The starting design is a nanobody that sits against a NIPSNAP family containing protein from Nocardioides, holding it mainly through CDR3.

Target sequence: MQLRLRTYTLREGREAEFVERWNETLVPLRREVGFEVLGSWFSAATREFVWIVGWPGEGDYDAAEQAYYDSPLRAQVPWDAAEYVEAVDIRAVDDVFTAR

Starting nanobody: QVQLVESGGGSVQAGGSLRLSCVASGDTSKIQNMGWFRQAPGKEREGVAALRTKDGITYYADSVKGRFTVSLDNAKNTVYLQMNSLKPEDTALYYCAATSVIIKNLPSLAAAQYWGQGTQVTVSA

Structure prediction before any mutation:
């Protein structure tokens, strides 16, 4: 499964609202279009929201991501992540946790 | 509240050059990154080049490095894409994009907030 580690520095004072909207809106939408959401974490000291999303389907992750952002379902989201997010770092990562 | 208008597309023979322009208007003071994406027929939209507006740090897709140059005129709120040594595979609809989010490593569609309508670039063999 192709994974992306996403680290969002959240705007000061907007952290809790973003987490609520991410849980209510973006997680169900990601799952509806075929992504897996593996987890999310928040560092209060750095205001960093960290989450991992995976594509288990056919083809490249970047193709699936493009289709997601081009979809009418994503366009219907009534809020803009840029209102909550100050900075973004997205990296391809591998799952190396073999001792489960 | 940001509008982006591209211009400078057209037809050119392989090996030729074109310069795209994208003028930003509206609430431009919060823009942190501007860049160019492209979409060829039957393919996904892909990032081509991006620029951080405050420090001028640039990023390029591997397929265009050494041939394309992104630049910014802050006084005109205009980002440019100078495309040299054009190839038929550069044929695409080119989009300007902008965001108020600081992108720390690679341009991402997750961060793109505003889009232009696109300008066609056609490179004939």
């Amino acid at each position: 499964m192709q994974l992306r580690l996403r680290t969002y520095t959240l705007r000061e004072g907007r952290e809790a609202e973003f987490v609520e909207r991410w849980n209510e809106t973006l997680v169900p939408l990601r799952r509806e279009v075929g992504f897996e959401v593996l987890g999310s974490w928040f560092s209060a000291a750095t205001r960093e929201f960290v989450w991992i999303v995976g594509w288990p389907g056919e083809g490249d992750y970047d193709a699936a991501e493009q289709a997601y952002y081009d979809s009418p379902l994503r366009a219907q989201v009534p809020w803009d992540a840029a209102e909550y997010v100050e900075a973004v770092d997205i990296r391809a990562v591998d799952d190396v946790f073999t001792a489960r | 509240q940001v509008q982006l208008v591209e211009s400078g597309g057209g037809s050119v023979q392989a090996g030729g050059s074109l310069r795209l322009s994208c003028v930003a208007s509206g609430d431009t003071s919060k823009i942190q990154n501007m860049g160019w994406f492209r979409q060829a027929p039957g393919k996904e939209r892909e990032g081509v080049a991006a620029l951080r507006t405050k420090d001028g740090i640039t990023y390029y897709a591997d397929s265009v490095k050494g041939r394309f140059t992104v630049s910014l005129d802050n006084a005109k709120n205009t980002v440019y894409l100078q495309m040299n040594s054009l190839k038929p595979e550069d044929t695409a609809l080119y989009y300007c994009a902008a965001t108020s989010v600081i992108i720390k490593n690679l341009p991402s569609l997750a961060a793109a907030q505003y889009w232009g309508q696109g300008t066609q670039v056609t490179v004939s063999a």

All structures and effects on binding described here are computed predictions, not laboratory measurements. Residues are numbered sequentially along each chain, without an antibody scheme.

CDR3 runs alongside a target strand. The backbone of binder I102 hydrogen-bonds to those of target E86 and V88, and binder K104 also pairs with V88. Binder V101 rests on target A82, A87 and V88, while binder N105 bonds to the backbone of target I90. Along a target helix, A63, Q66 and Y69 meet the binder's L109, A110 and framework E44. Binder Q113 hydrogen-bonds to target D80.

## Variant 1: positions 105 and 109

N105->K/L109->V in the binder likely gives a poorer binder than the starting design. Originally, N105 bonds to the backbone of target I90, and L109 lies against target Q66 and Y69. The variant cannot be placed reliably, so its contacts are unknown, and either change could be responsible.

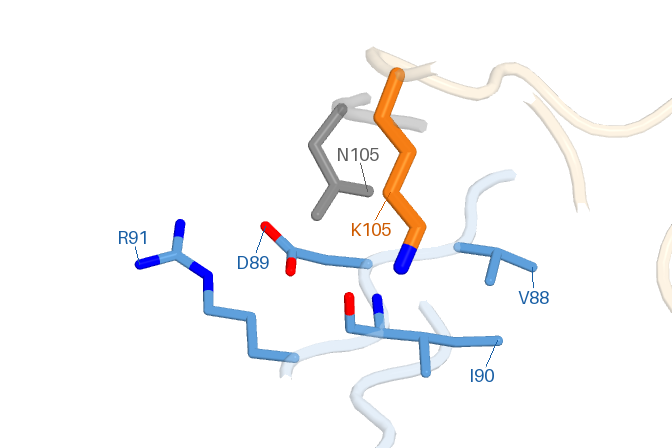
N105->K near target V88, D89, I90 and R91, with the variant laid onto the earlier pose, the old side chain gray, the new one orange and target residues blue. In every panel, a dashed line is a polar contact in that particular model; the text goes by what most predictions agree on, which may be fewer bonds.

## Variant 2: positions 100 and 109

Consider S100->F/L109->K. Relative to the current lead, still the starting design, predicted affinity is lowered. S100 only grazes target R11 and A82, and no dependable pose emerges after the changes. The ring may crowd that spot, or lysine may suit target Y69 less than leucine does, but the two are not separated.

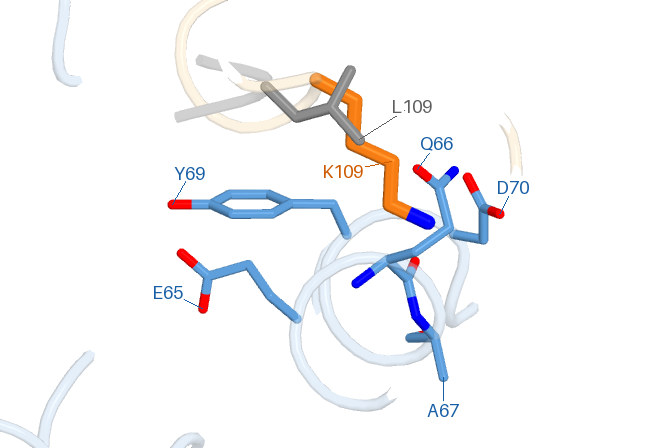
L109->K, laid onto the earlier pose, beside target E65, Q66, A67, Y69 and D70.

## Variant 3: position 103

Applied to the current lead, I103->S is predicted to disfavor binding. I103 hardly reaches target V88 and the variant's placement is uncertain, so contacts do not explain the loss. One possibility is that a beta-branched side chain helps keep this stretch extended for strand pairing.

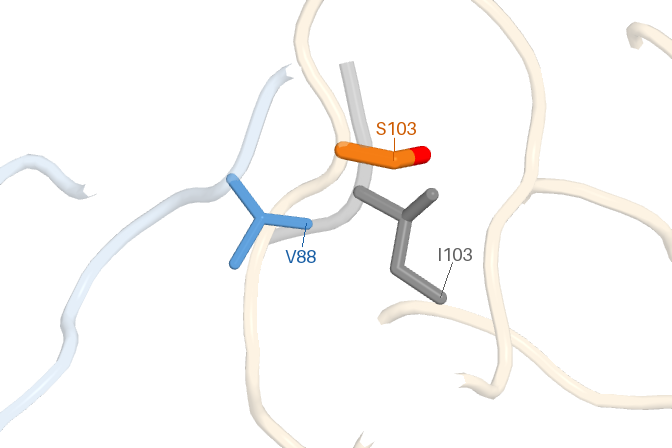
I103->S beside target V88.

## Variant 4: position 102

If the binder takes on I102->L, its engagement with the target will likely be impaired. I102 pairs with target E86 and V88 and leans on A87, whereas the leucine version has no trustworthy pose. Leucine is equally large but branches farther from the backbone, which suggests that shape or strand preference matters here.

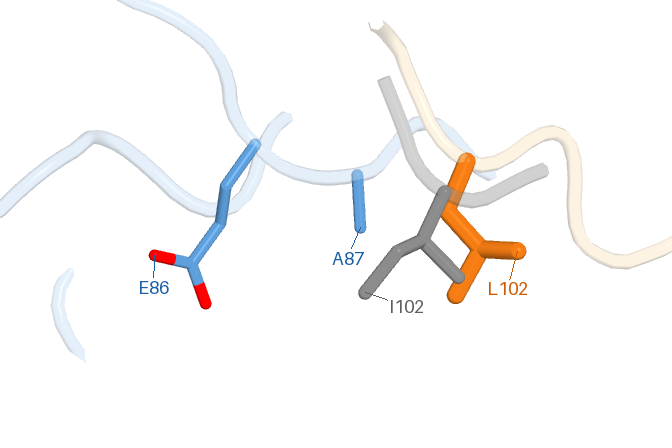
I102->L beside target E86 and A87.

## Variant 5: position 100

The S100->K variant is judged, in prediction, to bind better than the current lead. Where serine made only glancing contact, lysine forms a salt bridge with target E83, and the position gains a backbone hydrogen bond to target R11. Binder N105 also gains a bond to target D89. A long, positive side chain plausibly suits the acidic surface nearby, and K100 is carried forward.

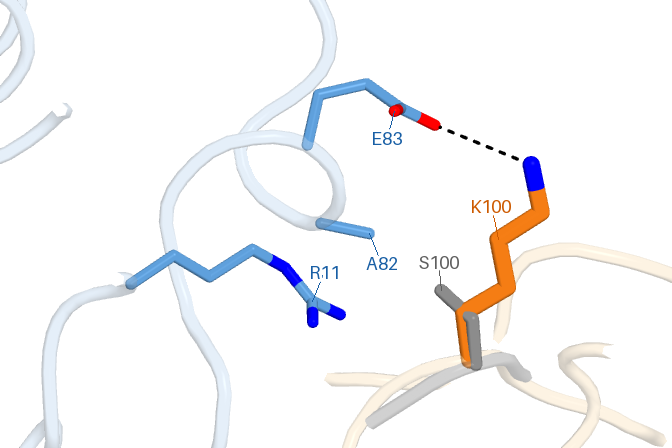
S100->K with target R11, A82 and E83.

## Variant 6: position 101

With V101->T, the nanobody is likely a far poorer binder than the current lead. Valine sits on the nonpolar patch formed by target A82, A87 and V88, and the threonine version finds no convincing pose. Threonine has nearly the same shape, so the probable cost is burying a hydroxyl where a methyl group was.

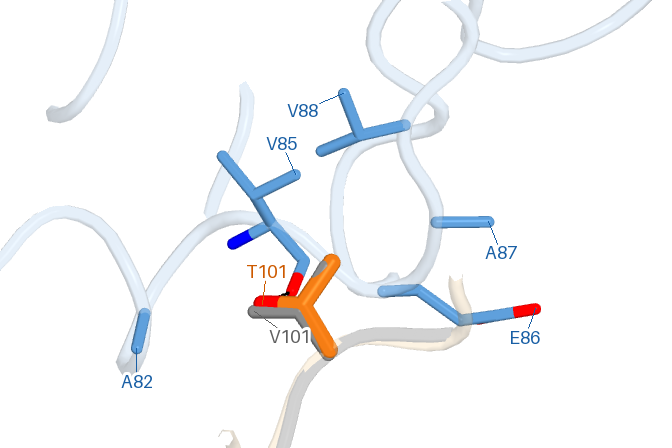
V101->T among target A82, V85, E86, A87 and V88.

## Variant 7: position 30

Consider K30->R, in CDR1. Relative to the current lead, computed affinity is neither appreciably raised nor lowered. Neither side chain keeps a stable contact with the target in this design, and the positive charge is unchanged. The lead keeps K30.

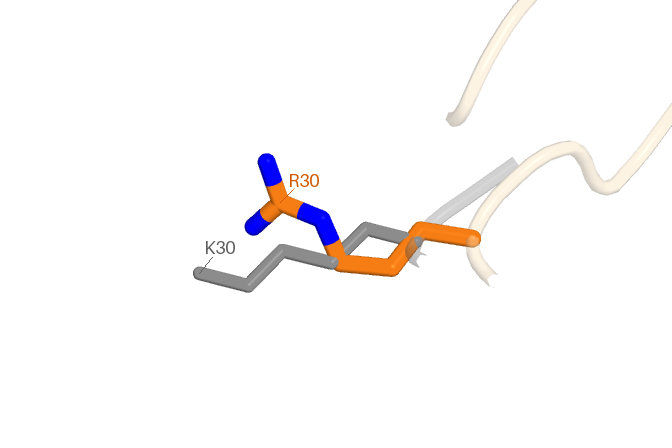
K30->R, with no target residue close enough to draw.

## Variant 8: positions 101 and 102

Applied to the current lead, V101->R/I102->V strongly disfavors predicted binding. Both original residues touch target A87, and I102 pairs with the target strand. No reliable pose shows what replaces these contacts. A bulky, charged group on the nonpolar patch is a plausible cause, though the shorter side chain at 102 may contribute.

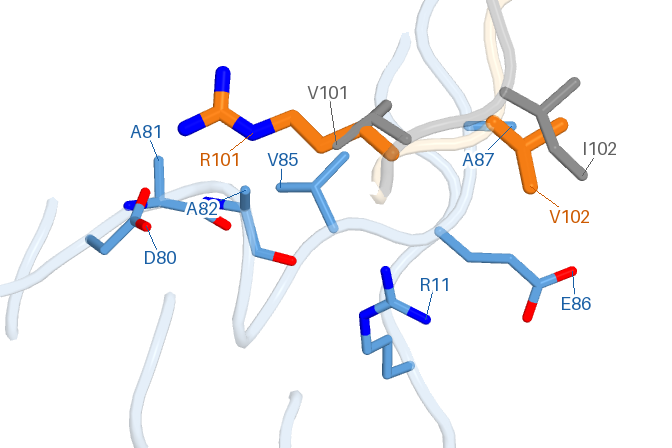
V101->R/I102->V, laid onto the earlier pose, near target R11, D80, A82, V85 and A87.

## Variant 9: position 102

If the binder takes on I102->P, its engagement will likely be severely impaired. Isoleucine's backbone bonds to target E86 and V88, and proline lacks the amide hydrogen needed for full pairing. That is a reasonable explanation, although this variant's pose is too uncertain to confirm it.

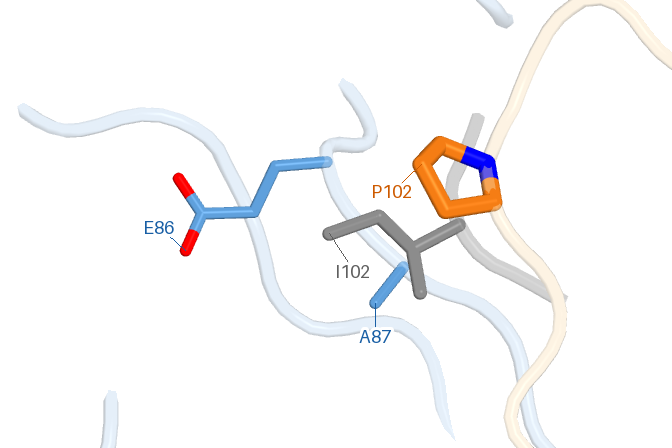
I102->P beside target E86 and A87.

## Variant 10: positions 105, 109 and 111

Set against the current lead, the N105->S/L109->S/A111->G variant is predicted to bind worse. N105 hydrogen-bonds to target D89 and the backbone of I90, but the shorter serine only brushes them. S109 trades leucine's packing against target Q66 for a hydrogen bond, and position 111 has no lasting contact either way. Lost bonds, lost packing or a looser loop could each contribute.

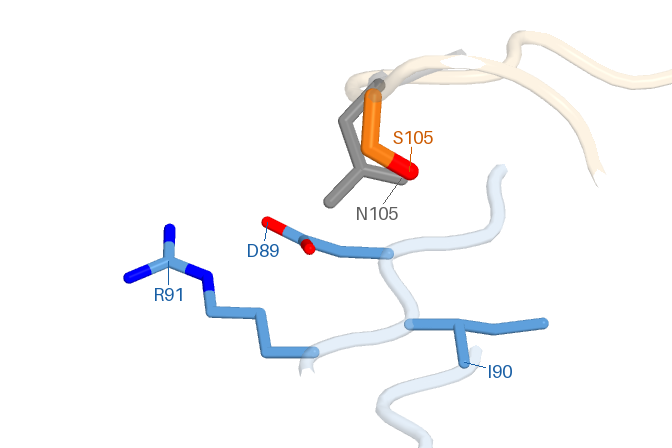
N105->S near target D89, I90 and R91.

## Variant 11: position 101

V101->I in the nanobody likely makes a better binder than the current lead. Isoleucine keeps valine's contacts with target A82, A87 and V88 and also reaches V85. The extra carbon appears to fill the patch more fully while keeping the side chain nonpolar and beta-branched. I101 joins K100 in the lead.

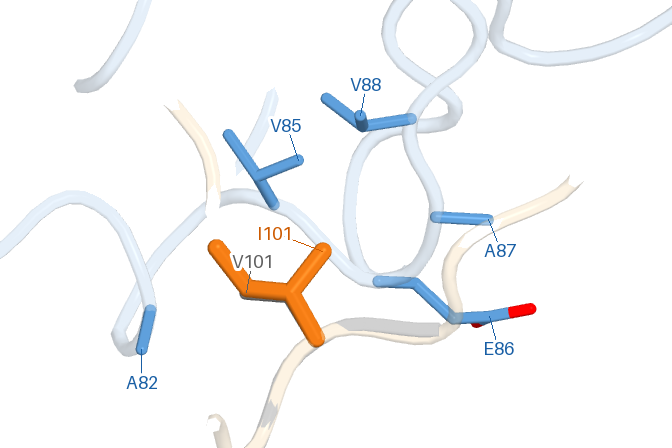
V101->I among target A82, V85, E86, A87 and V88.

## Variant 12: position 110

Consider A110->R. Relative to the current lead, modelled affinity is greatly raised. Alanine touched target Y69, whereas arginine lies along target D62 and E65, forming a salt bridge with D62 and a hydrogen bond to Q66. Its reach and charge seem well matched to this acidic helix.

Other contacts rearrange: binder L109 leaves target Q66, binder Q113 loses its bond to target D80, and binder I101 gains target A81. R110 is carried forward.

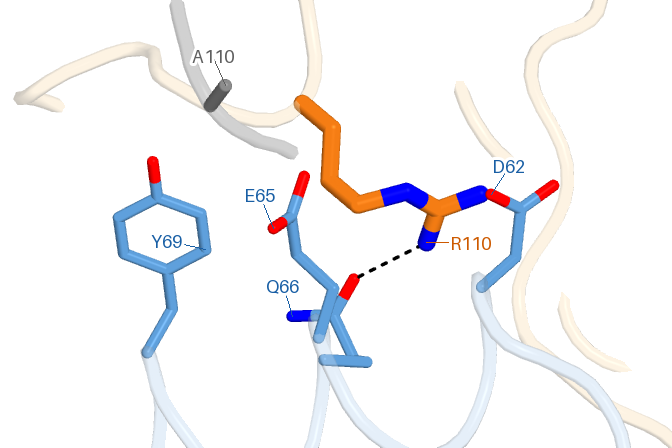
A110->R with target D62, E65, Q66 and Y69, the old binder laid onto the new pose.

## Variant 13: positions 108, 110 and 113

Applied to the current lead, S108->G/R110->H/Q113->M is expected to disfavor binding heavily. Histidine gives up arginine's contacts with target D62, E65 and Q66 and only skims R6, Y69 and V88. Glycine loses serine's contact with target V88 and its bond to the I90 backbone, while M113 has no stable partner. Losing the salt bridge probably matters, but its share is not isolated.

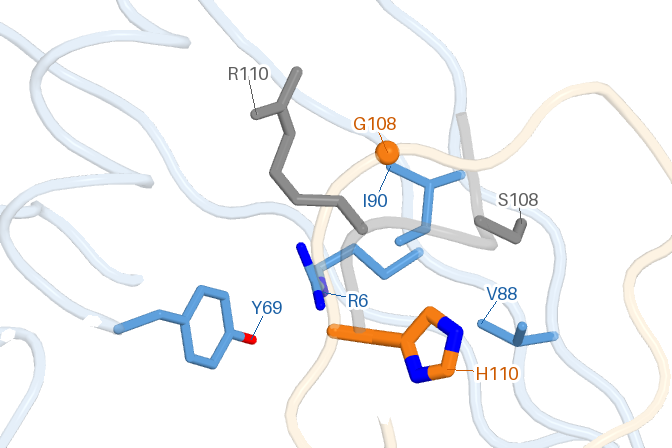
R110->H and S108->G with target R6, Y69, V88 and I90, the old binder laid onto the new pose.

## Variant 14: position 102

If the current lead, now carrying I101 and R110, takes on I102->P, its engagement will likely be greatly impaired. The backbone bond to target V88 survives, but the one to target E86 disappears, as expected without an amide hydrogen. The pose shifts, and binder E44, R45 and K104 lose packing contacts. The gains on the helix evidently cannot compensate for disrupted strand pairing.

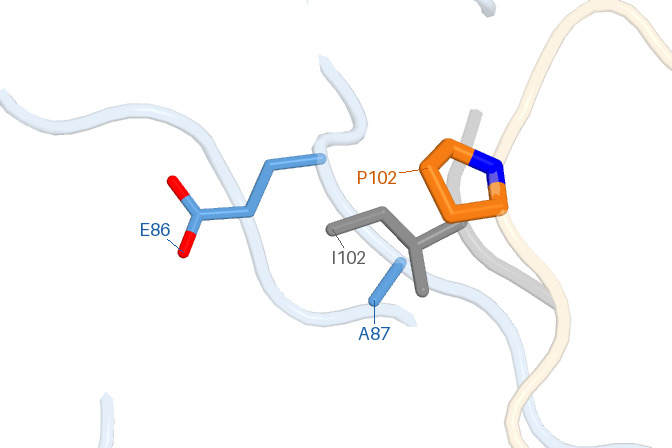
I102->P next to target E86 and A87.

## Variant 15: positions 103 and 108

Compared with the current lead, the I103->V/S108->A variant has better computed binding. Position 103 stays beta-branched and in marginal contact with target V88. A108 keeps its contact with V88 and exchanges serine's hydrogen bond for packing against target I90. Binder P107 also settles onto I90, and binder N105 onto target D89. A closer fit along the strand may explain the gain, though neither change is tested alone. Both are kept.

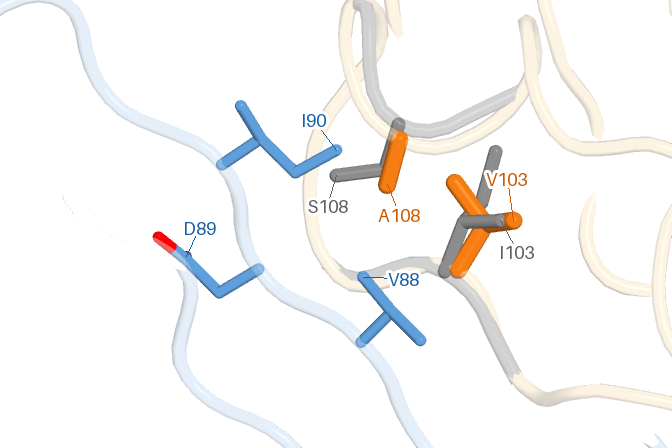
S108->A and I103->V with target V88, D89 and I90.

## Variant 16: positions 101, 103 and 113

I101->H/V103->L/Q113->Y likely yields a far poorer binder than the current lead. Histidine retains target V85 and V88 but loses isoleucine's contacts with A81, A82 and A87. L103 remains peripheral, and Y113 comes to rest on target D80. A polar ring on the nonpolar patch would fit the earlier losses at 101, although losing beta-branching at 103 or adding tyrosine could also cost something.

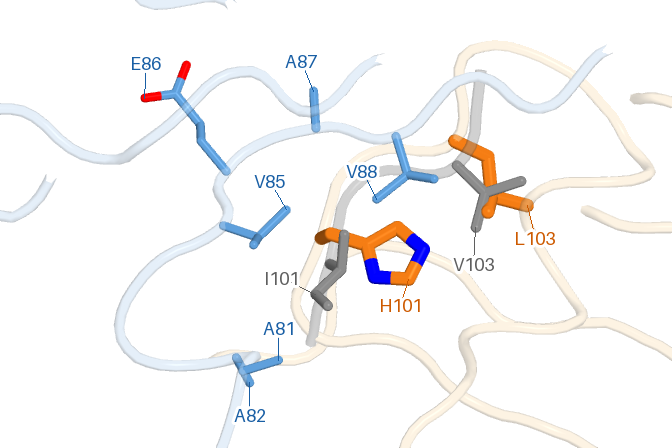
I101->H and V103->L near target A81, A82, V85, A87 and V88.

## Variant 17: positions 30, 33 and 111

Consider K30->R/N33->S/A111->M. Relative to the current lead, predicted affinity is raised. A111 touched target Y69, whereas methionine extends to target Y8, V88 and I90, a largely nonpolar surface suited to its flexible chain. R30 forms a salt bridge with target E83 that K30 lacked, and binder K100 regains its own bridge to E83, which had lapsed. Position 33 has no stable contact before or after.

K30->R alone made little difference in an earlier lead, but it had no partner there, so the credit cannot be assigned. All three changes are kept.

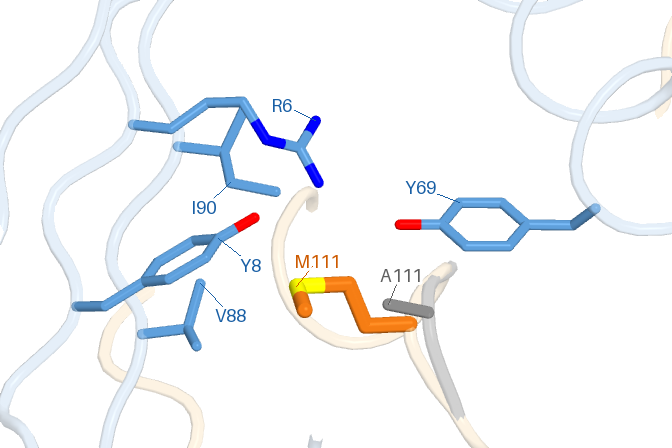
A111->M with target R6, Y8, Y69, V88 and I90.

## The resulting design and what the target favors

The best design overall carries K30->R/N33->S/S100->K/V101->I/I103->V/S108->A/A110->R/A111->M. It is predicted to bind far better than the start, with a confidently modelled interface.

Final nanobody: QVQLVESGGGSVQAGGSLRLSCVASGDTSRIQSMGWFRQAPGKEREGVAALRTKDGITYYADSVKGRFTVSLDNAKNTVYLQMNSLKPEDTALYYCAATKIIVKNLPALRMAQYWGQGTQVTVSA

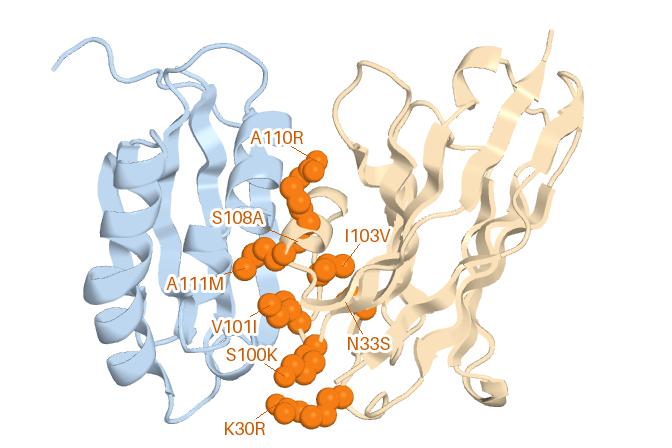
The whole final complex, with the target pale blue, the binder pale orange and side chains that differ from the start as orange spheres.

The predictions favor a CDR3 that pairs with target E86 and V88 through the backbones of binder 102 and 104, with isoleucine at 102 and probably a beta-branched residue at 103. Around that pairing they favor nonpolar side chains, most clearly isoleucine at 101 on target A82, V85, A87 and V88. Binder A108 and M111 extend this packing and N105 bonds to target D89 and I90, though the support for these three comes only from combined changes.

At the acidic margins, the predictions favor long, positive side chains: binder R110 for target D62, binder K100 for target D80 and E83, and possibly binder R30 for E83. The changes to avoid are polar or charged residues at 101, proline or leucine at 102, and serine at 103. Replacing N105, L109 or R110 also calls for caution, since every combination that does so is predicted to bind worse.